Nanobody design against segregation and condensation protein B

The nanobody covers a largely helical surface of segregation and condensation protein B, where glutamates and glutamines lie beside a hydrophobic patch and a short strand. All structures and outcomes here are computed, so each change in binding is a prediction rather than a measurement.

Target sequence: MILELDTTLLDIFGEISINQLVFLTLVLNDNQSNNQDVHKFLSRISENDIQELIDNDLISFTTSGDNKIYSPTEKLLSSTKQDKTWFDEFYEVFPVYVLRPDGTKGFLRSNINKCRKEYNRIVGKSRAMHEHLLQCLQYEIENKMITGKIGYMKTMWKWLTQHEWEVIEEQMSYESETPVNYGEYGTECR

Starting nanobody: QVQLQESGGGLVQPGGSLRLSCAASGRTFSRYSASWFRQAPGKEREFVAVAYRRVDLPFYADSVQGRFTVSRDDAKNTVYLQMNSLKPEDTAVYYCAITSNSSGRPPKLYWGQGTQVTVSA

Folding the sequences together gives this model.
């Protein structure tokens, strides 16, 4: 299991421990697809450490028999959202890895500094373009999972440099029914 | 470990309306895109609509554009599908789905149990 840690949480929430940061990260990522990995870590973190996170309103839980299922609170979610750039939002949606057709792991998030620069160049100051790229990416992930083709997903660097969202636009089956009008003073495009 | 429960299906006449709901257990719903799919008898499951987790621009299949509206209430862990101007072709089992994108695992779909929508005279 590979885990990305947001160390700004150490600053935001005072003196939380490294084990607590790892636990918050597991809860934030909603590691529901692999209870075994979460279960192994739970045996290594103290109940006191977890209770401190609950007492500080960073996580909550529900109980099913002897099992606890942890969730982030709005306090935790709000803290992570407020510091994120548009690239950070895009980066988080992109899968860390996929299983390629040959059964090997394909890691998709390499070259983060190059990807950040390219993303900022493509999007510029356009919130609409940022939201459009997110929409295309999320559509691609969901549809490739349903068709069993998630293993063919491009790396983030290739996705950005080869303009993969343009291919995904064609697959989304939406037509631009939104009026793209000539403004009274010029031509408008999507 | 998200569990999805759909409701609101039923029998309706052509031109009628239905509102489907999908409730998730726990507080994880806000971290996912939530989507609706449908499967008519003898056909493959097909995409209907998606409410993305970070973008307030839902997306619809062409066959339902302008008639269906997806929305989400993250505080209630619920996503809705308002279906208007229903046609017999909309008859199907409707499924709610979310995508889990965990850093330790490849992306995985979680499906609800489905709710039957029947549009007939």
């Amino acid at each position: 299991m590979i885990l990305e840690l947001d160390t700004t949480l150490l600053d935001i929430f005072g003196e939380i421990s490294i084990n607590q940061l790892v636990f918050l990260t597991l809860v934030l990522n909603d590691n529901q697809s692999n209870n075994q990995d979460v279960h192994k870590f739970l045996s290594r973190i103290s109940e006191n450490d977890i209770q401190e996170l609950i007492d500080n309103d960073l996580i909550s839980f529900t109980t099913s028999g002897d099992n606890k299922i942890y969730s982030p609170t709005e306090k935790l979610l709000s803290s992570t959202k407020q510091d994120k750039t548009w690239f950070d939002e895009f980066y988080e949606v992109f899968p860390v890895y996929v299983l390629r057709p040959d059964g090997t792991k394909g890691f998709l998030r390499s070259n983060i500094n190059k990807c950040r620069k390219e993303y900022n160049r493509i999007v510029g100051k356009s919130r609409a373009m940022h939201e459009h790229l997110l929409q295309c990416l999320q559509y691609e992930i969901e549809n490739k999972m349903i068709t069993g083709k998630i293993g063919y997903m491009k790396t983030m660097w290739k996705w950005l440099t080869q303009h993969e969202w343009e291919v995904i636009e064609e697959q989304m089956s939406y037509e631009s029914e939104t009026p793209v009008n000539y403004g009274e003073y010029g031509t408008e495009c999507r | 470990q998200v569990q999805l429960q759909e409701s609101g299906g039923g029998l309706v006449q052509p031109g009628g309306s239905l509102r489907l709901s999908c409730a998730a257990s726990g507080r994880t719903f806000s971290r996912y895109s939530a989507s609706w799919f449908r499967q008519a008898p003898g056909k493959e499951r097909e995409f209907v609509a998606v409410a993305y987790r970070r973008v307030d621009l839902p997306f619809y299949a062409d066959s339902v554009q302008g008639r269906f509206t997806v929305s989400r209430d993250d505080a209630k862990n619920t996503v809705y599908l308002q279906m208007n101007s229903l046609k017999p072709e909309d008859t199907a089992v409707y499924y709610c789905a979310i995508t889990s994108n965990s850093s330790g695992r490849p992306p995985k779909l979680y499906w609800g149990q489905g709710t039957q929508v029947t549009v007939s005279a």

Numbering is sequential along each chain, with no antibody scheme applied. At the start, the binder's CDR2 lies against the target from E131 to Y139 and reaches target E92. CDR3 covers target P95, Y97 and M145, while framework aromatics rest on target I146. Each step is compared with the baseline, the best design so far.

Step 1 makes L109→Y in CDR3, where the leucine rests against target M145 and I146. Predicted binding is greatly improved, and the mutation enters the baseline. The tyrosine stays against M145 and hydrogen bonds to target E142, which binder F47 and V50 also meet as the pose shifts. A ring tipped with a hydroxyl probably suits this boundary between hydrophobic and acidic surface.

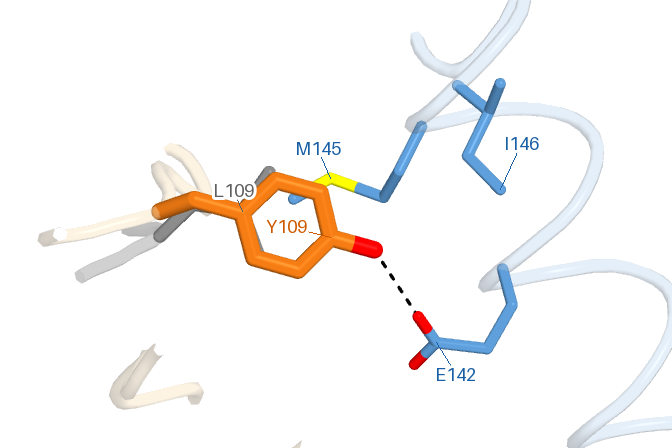
L109→Y beside target E142, M145 and I146, with the old side chain gray, the new one orange and target residues blue. Dashes in these pictures mark polar contacts in a single prediction; the text goes by what most predictions agree on, which may be fewer bonds.

Step 2 combines T99→I, P107→I and Y109→E in CDR3. T99 grazes target M145, P107 sits on target P95 and M145, and Y109 bonds to target E142. The variant ranks far lower and is dropped. It has no reliable pose to inspect. Placing a carboxylate near E142 could cause repulsion, though the three effects cannot be separated.

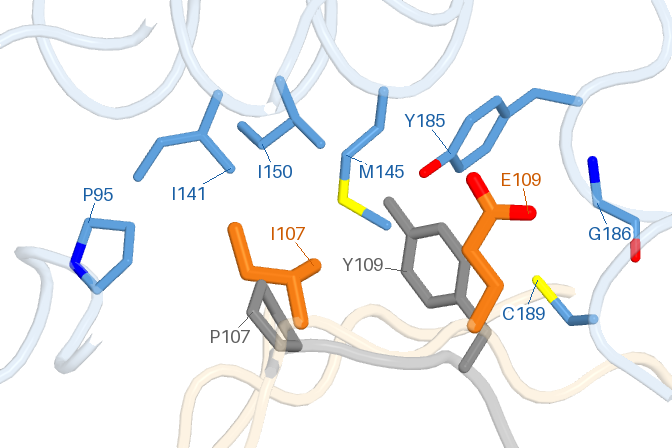
P107→I and Y109→E, with target residues including P95, M145 and I150.

Step 3 brings together S33→G in CDR1 and R54→Y and L57→R in CDR2. S33 has no lasting contact, R54 forms a salt bridge with target E92, and L57 lies on target E131, L134 and Q135. Predicted binding is reduced, so the baseline stands. Y54 hydrogen bonds to E92 and touches target E89, V93 and L134, while R57 bonds to Q135. The shifted pose costs binder Y52 its bond to target E142, which may help outweigh these gains.

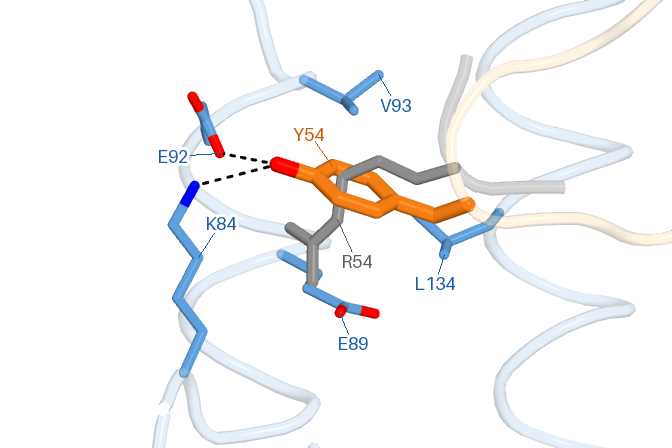
R54→Y near target E89, E92, V93 and L134, with the old binder laid onto the new pose.

Step 4 tests Y52→L alone. This CDR2 tyrosine touches target V93 and Q138 and hydrogen bonds to target E142. The mutation is expected to hurt considerably and is not kept. Leucine settles on target Q135 and Q138, and binder D56 loses a salt bridge to target K84. With the surrounding residues unchanged, the loss of the tyrosine's reach and hydroxyl seems poorly compensated.

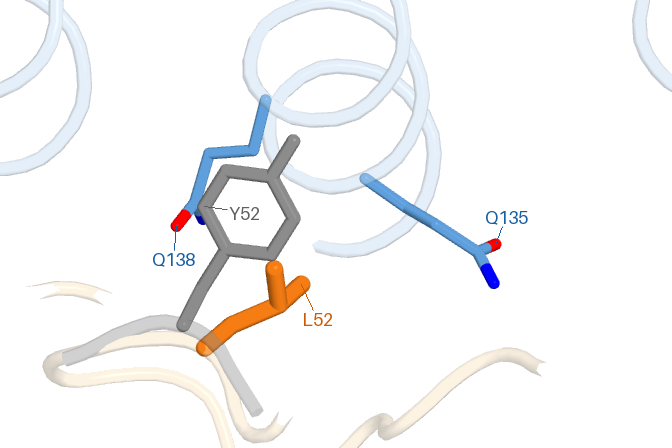
Y52→L beside target Q135 and Q138, with the old binder laid onto the new pose.

Step 5 joins Y52→L, R54→Y and P107→I. In the baseline, Y52 bonds to target E142, R54 pairs with target E92, and P107 rests on target P95 and M145. The combination ranks higher, and all three mutations are carried forward. L52 lies on target Q135 and Q138, while Y54 covers target E89 and V93 and hydrogen bonds to E92. I107 adds contact with target I150 and a backbone hydrogen bond to target Y97, plausibly because isoleucine has the amide hydrogen that proline lacks. In the shifted pose, binder S35 bonds to E142. Each mutation has already appeared in a lower-ranking variant, so their value seems to depend on context, and none earns the credit alone.

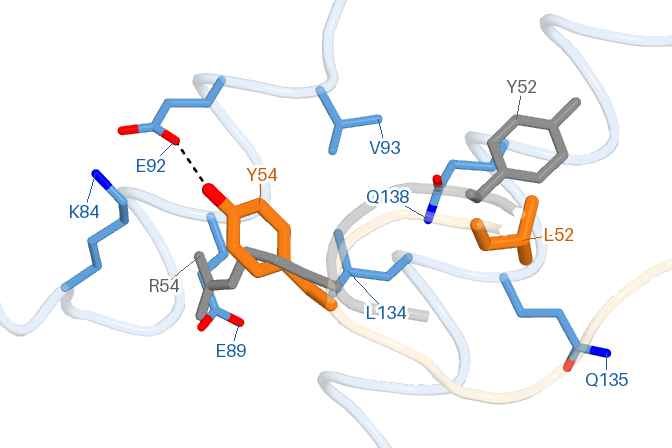
R54→Y and Y52→L near target E89, E92, Q135 and Q138, with the old binder laid onto the new pose.

Step 6 introduces R27→V in CDR1 with L52→N and R53→Q in CDR2. R27 brushes target L28 and N29, and L52 lies on target Q135 and Q138. R53 forms a salt bridge with target E92, bonds to its backbone and touches target V93. Predicted binding is sharply reduced, and the set is discarded. N52 moves to target M145 and I150, Q53 and V27 make little or no contact, and binder Y54 loses its bond to E92. Removing the arginine may release CDR2 from its site, although it is not tested alone.

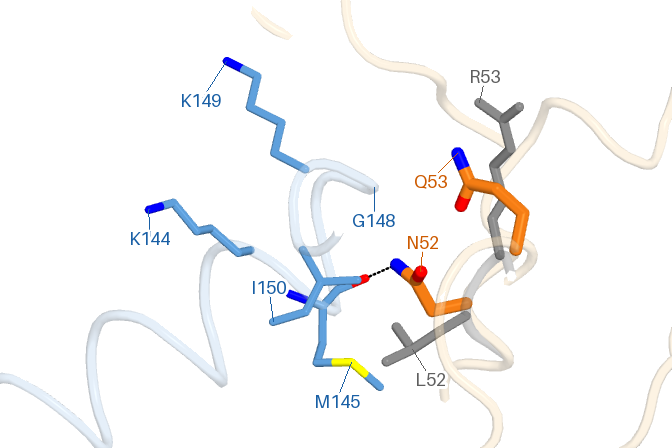
R53→Q and L52→N near target M145, G148 and I150, with the old binder laid onto the new pose.

Step 7 makes Y54→W, replacing the tyrosine that covers target E89 and V93 and bonds to target E92. This ranks far lower, and tyrosine stays. The variant cannot be placed on the target with confidence. Tryptophan is bulkier and has no hydroxyl, so it probably cannot reproduce the tyrosine's fit.

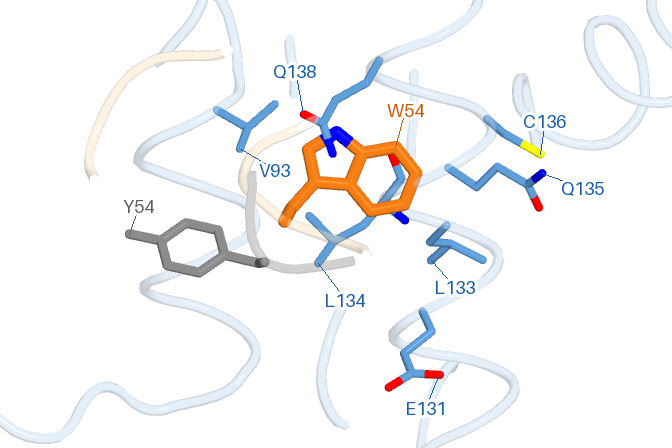
Y54→W laid onto the earlier design's pose, near target V93, L134 and Q138.

Step 8 combines L57→V in CDR2 with N101→R and S103→T in CDR3. L57 touches target Q135, and S103 skims target V96, Y97 and F107. N101 hydrogen bonds to the target backbone at E92, F94 and V96. Together the mutations are expected to hurt badly, and none is retained. No dependable pose emerges. Asparagine's compact amide suits exposed backbone, making the long arginine a plausible but unproven cause.

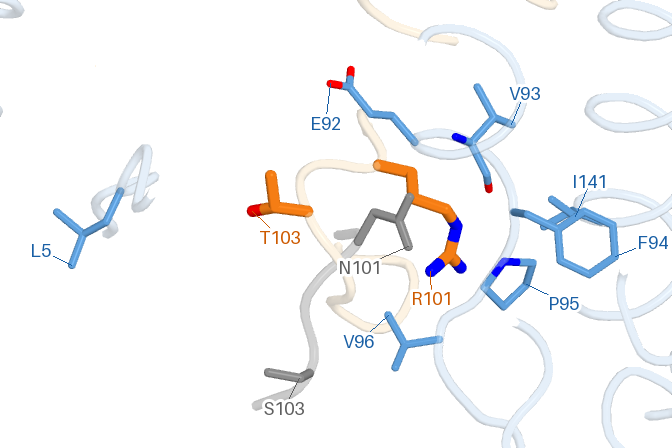
N101→R and S103→T, with target residues including E92, F94, P95 and V96.

Step 9 reverses a CDR3 charge with R105→E, at a position that only grazes target Y97. Predicted binding is improved, and E105 joins the baseline. The glutamate touches Y97 just as lightly, but the pose adjusts and binder N101 gains a hydrogen bond to the backbone of target V93. The benefit may be indirect, through loop positioning, since the residue's own contacts do not explain it.

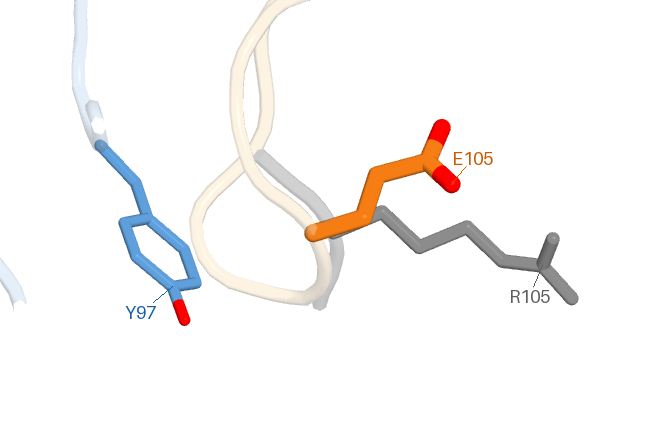
R105→E beside target Y97, with the old binder laid onto the new pose.

Step 10 is V55→G, at a CDR2 valine nestled against target E131 and L134. The design ranks lower, so valine remains. Glycine holds no steady contact, binder R53 loses its bond to the backbone of target E92, and binder Y54 loses one to target K84. The valine likely both covers the helix and steadies its neighbors in the loop.

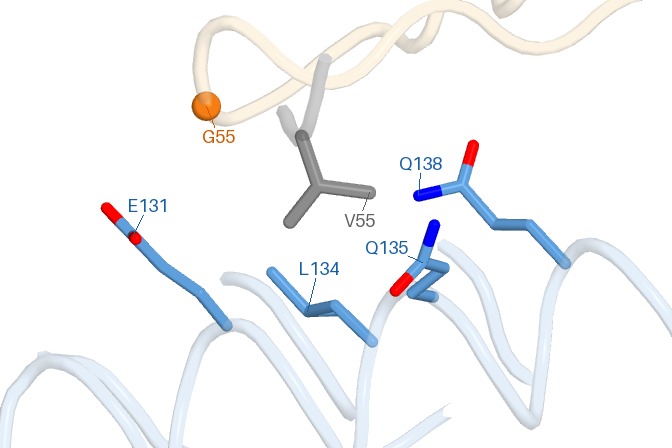
V55→G beside target E131, L134, Q135 and Q138.

Step 11 places G104→E in CDR3, where glycine lightly touches target N34 and Y97. Predicted binding is essentially unchanged, and the baseline keeps glycine. The glutamate only brushes target S33 and Y97, suggesting that this edge of the interface has room for a side chain but offers this one no partner.

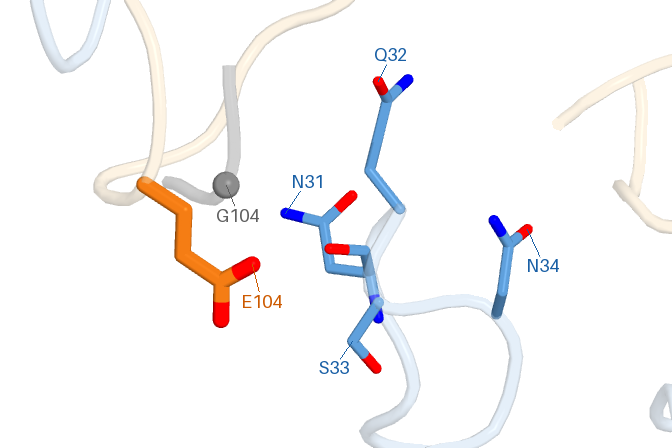
G104→E near target N31, Q32, S33 and N34.

Step 12 makes P58→T at a CDR2 proline with no persistent target contact. It is expected to hurt and is left out. Threonine makes no steady contact either, yet the pose moves, breaking the salt bridge from binder R53 to target E92 and the bond from binder S35 to target E142. Proline's rigidity may help hold CDR2 in shape.

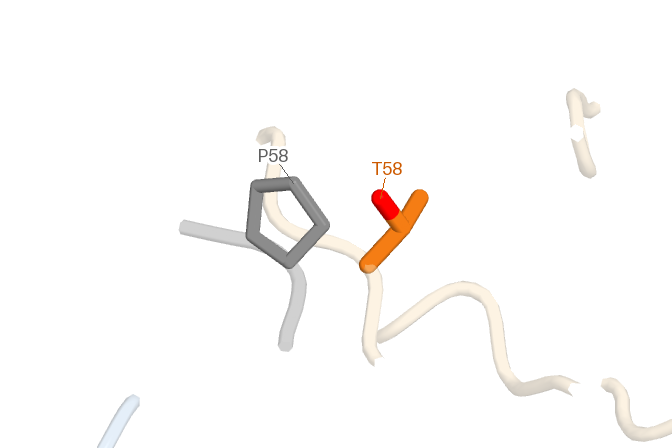
P58→T, with no target residue close enough to be drawn.

Step 13 tries L57→Q, where the CDR2 leucine leans on target Q135. The variant ranks about level with the baseline and is not adopted. Glutamine leans on the same residue, so this contact apparently does not require a hydrophobic side chain.

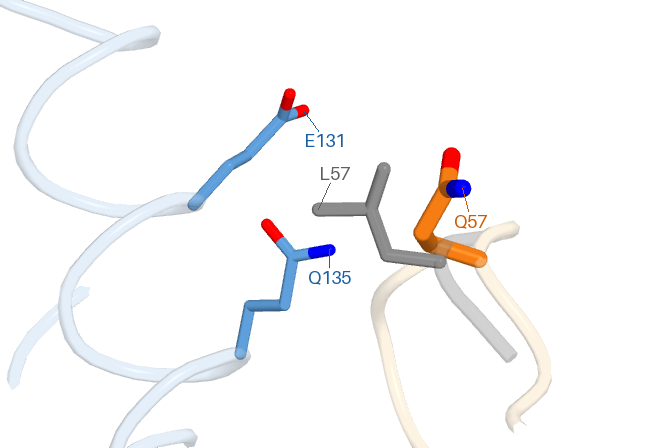
L57→Q beside target E131 and Q135.

Step 14 turns to CDR1 with G26→R. The glycine's backbone hydrogen bonds to target S71. Predicted binding stays about the same, and the baseline is kept. Arginine finds no lasting contact, and the shifted pose also drops the bond between binder S35 and target E142. Neither hydrogen bond appears essential.

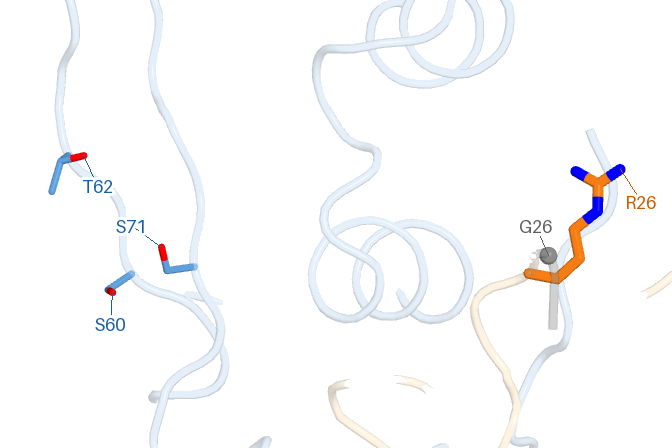
G26→R near target S60, T62 and S71.

Step 15 combines R31→L, R53→K and V55→G. In CDR1, R31 bonds to the backbone of target L28 and lies against target P72 and L77. R53 engages target E92, V93 and Q138, and V55 covers target E131 and L134. The result ranks far lower and is set aside. None of the new residues holds a steady contact, and framework F37 leaves target I146. V55→G is unfavorable alone, and the other two mutations probably add to the loss.

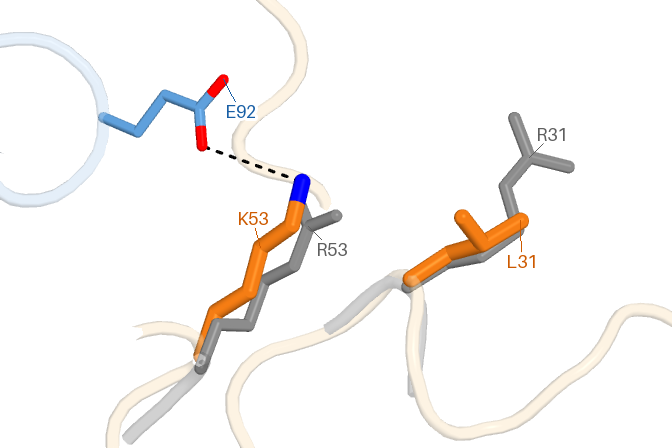
R53→K and R31→L with target E92, the old binder laid onto the new pose.

Step 16 groups R53→K, V55→G and L57→R within CDR2, where the original residues meet target E92, L134 and Q135, respectively. Predicted binding is greatly reduced, and the baseline holds. K53 has no stable contact, G55 and R57 merely skim the helix around target Q138, and binder Y54 loses its bonds to target K84 and E92. Lysine keeps the charge but lacks arginine's broad hydrogen-bonding group, which may matter here, though the accompanying mutations prevent a firm conclusion.

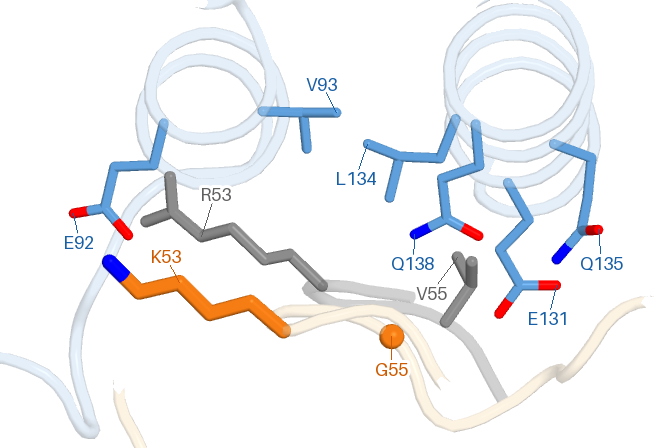
R53→K and V55→G near target E92, V93, E131 and L134.

The best design overall is the baseline from step 9, carrying Y52→L, R54→Y, R105→E, P107→I and L109→Y. It ranks far higher than the starting nanobody, and its interface is predicted with confidence.

Final nanobody: QVQLQESGGGLVQPGGSLRLSCAASGRTFSRYSASWFRQAPGKEREFVAVALRYVDLPFYADSVQGRFTVSRDDAKNTVYLQMNSLKPEDTAVYYCAITSNSSGEPIKYYWGQGTQVTVSA

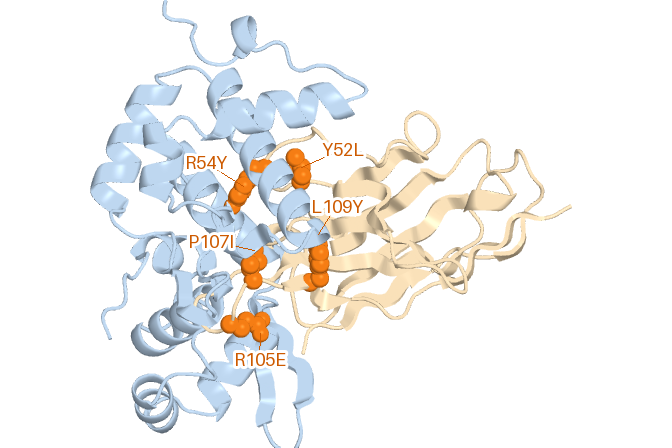
The whole final complex, with the target pale blue, the binder pale orange and side chains that differ from the start as orange spheres.

The predictions favor a binder that combines packing with well-placed hydrogen bonds. In CDR2, this means arginine at 53 and tyrosine at 54 around target E92 and V93, a small hydrophobic side chain at 55 against target L134, and proline at 58. Leucine at 52 is favored only in the company of binder Y54 and I107. In CDR3, the preferred set is asparagine at 101 against the target backbone, isoleucine at 107 on target P95, M145 and I150, and tyrosine at 109 spanning target E142 and M145, with glutamate over arginine at 105. Framework F37 and F47 cover target I146, while binder positions 26, 57 and 104 each tolerate the single substitution tried, without gain. The predictions argue against tryptophan at 54, glycine at 55 and threonine at 58 and, on the weaker evidence of combined mutations, against replacing binder R53 or N101 or putting an acid at 109.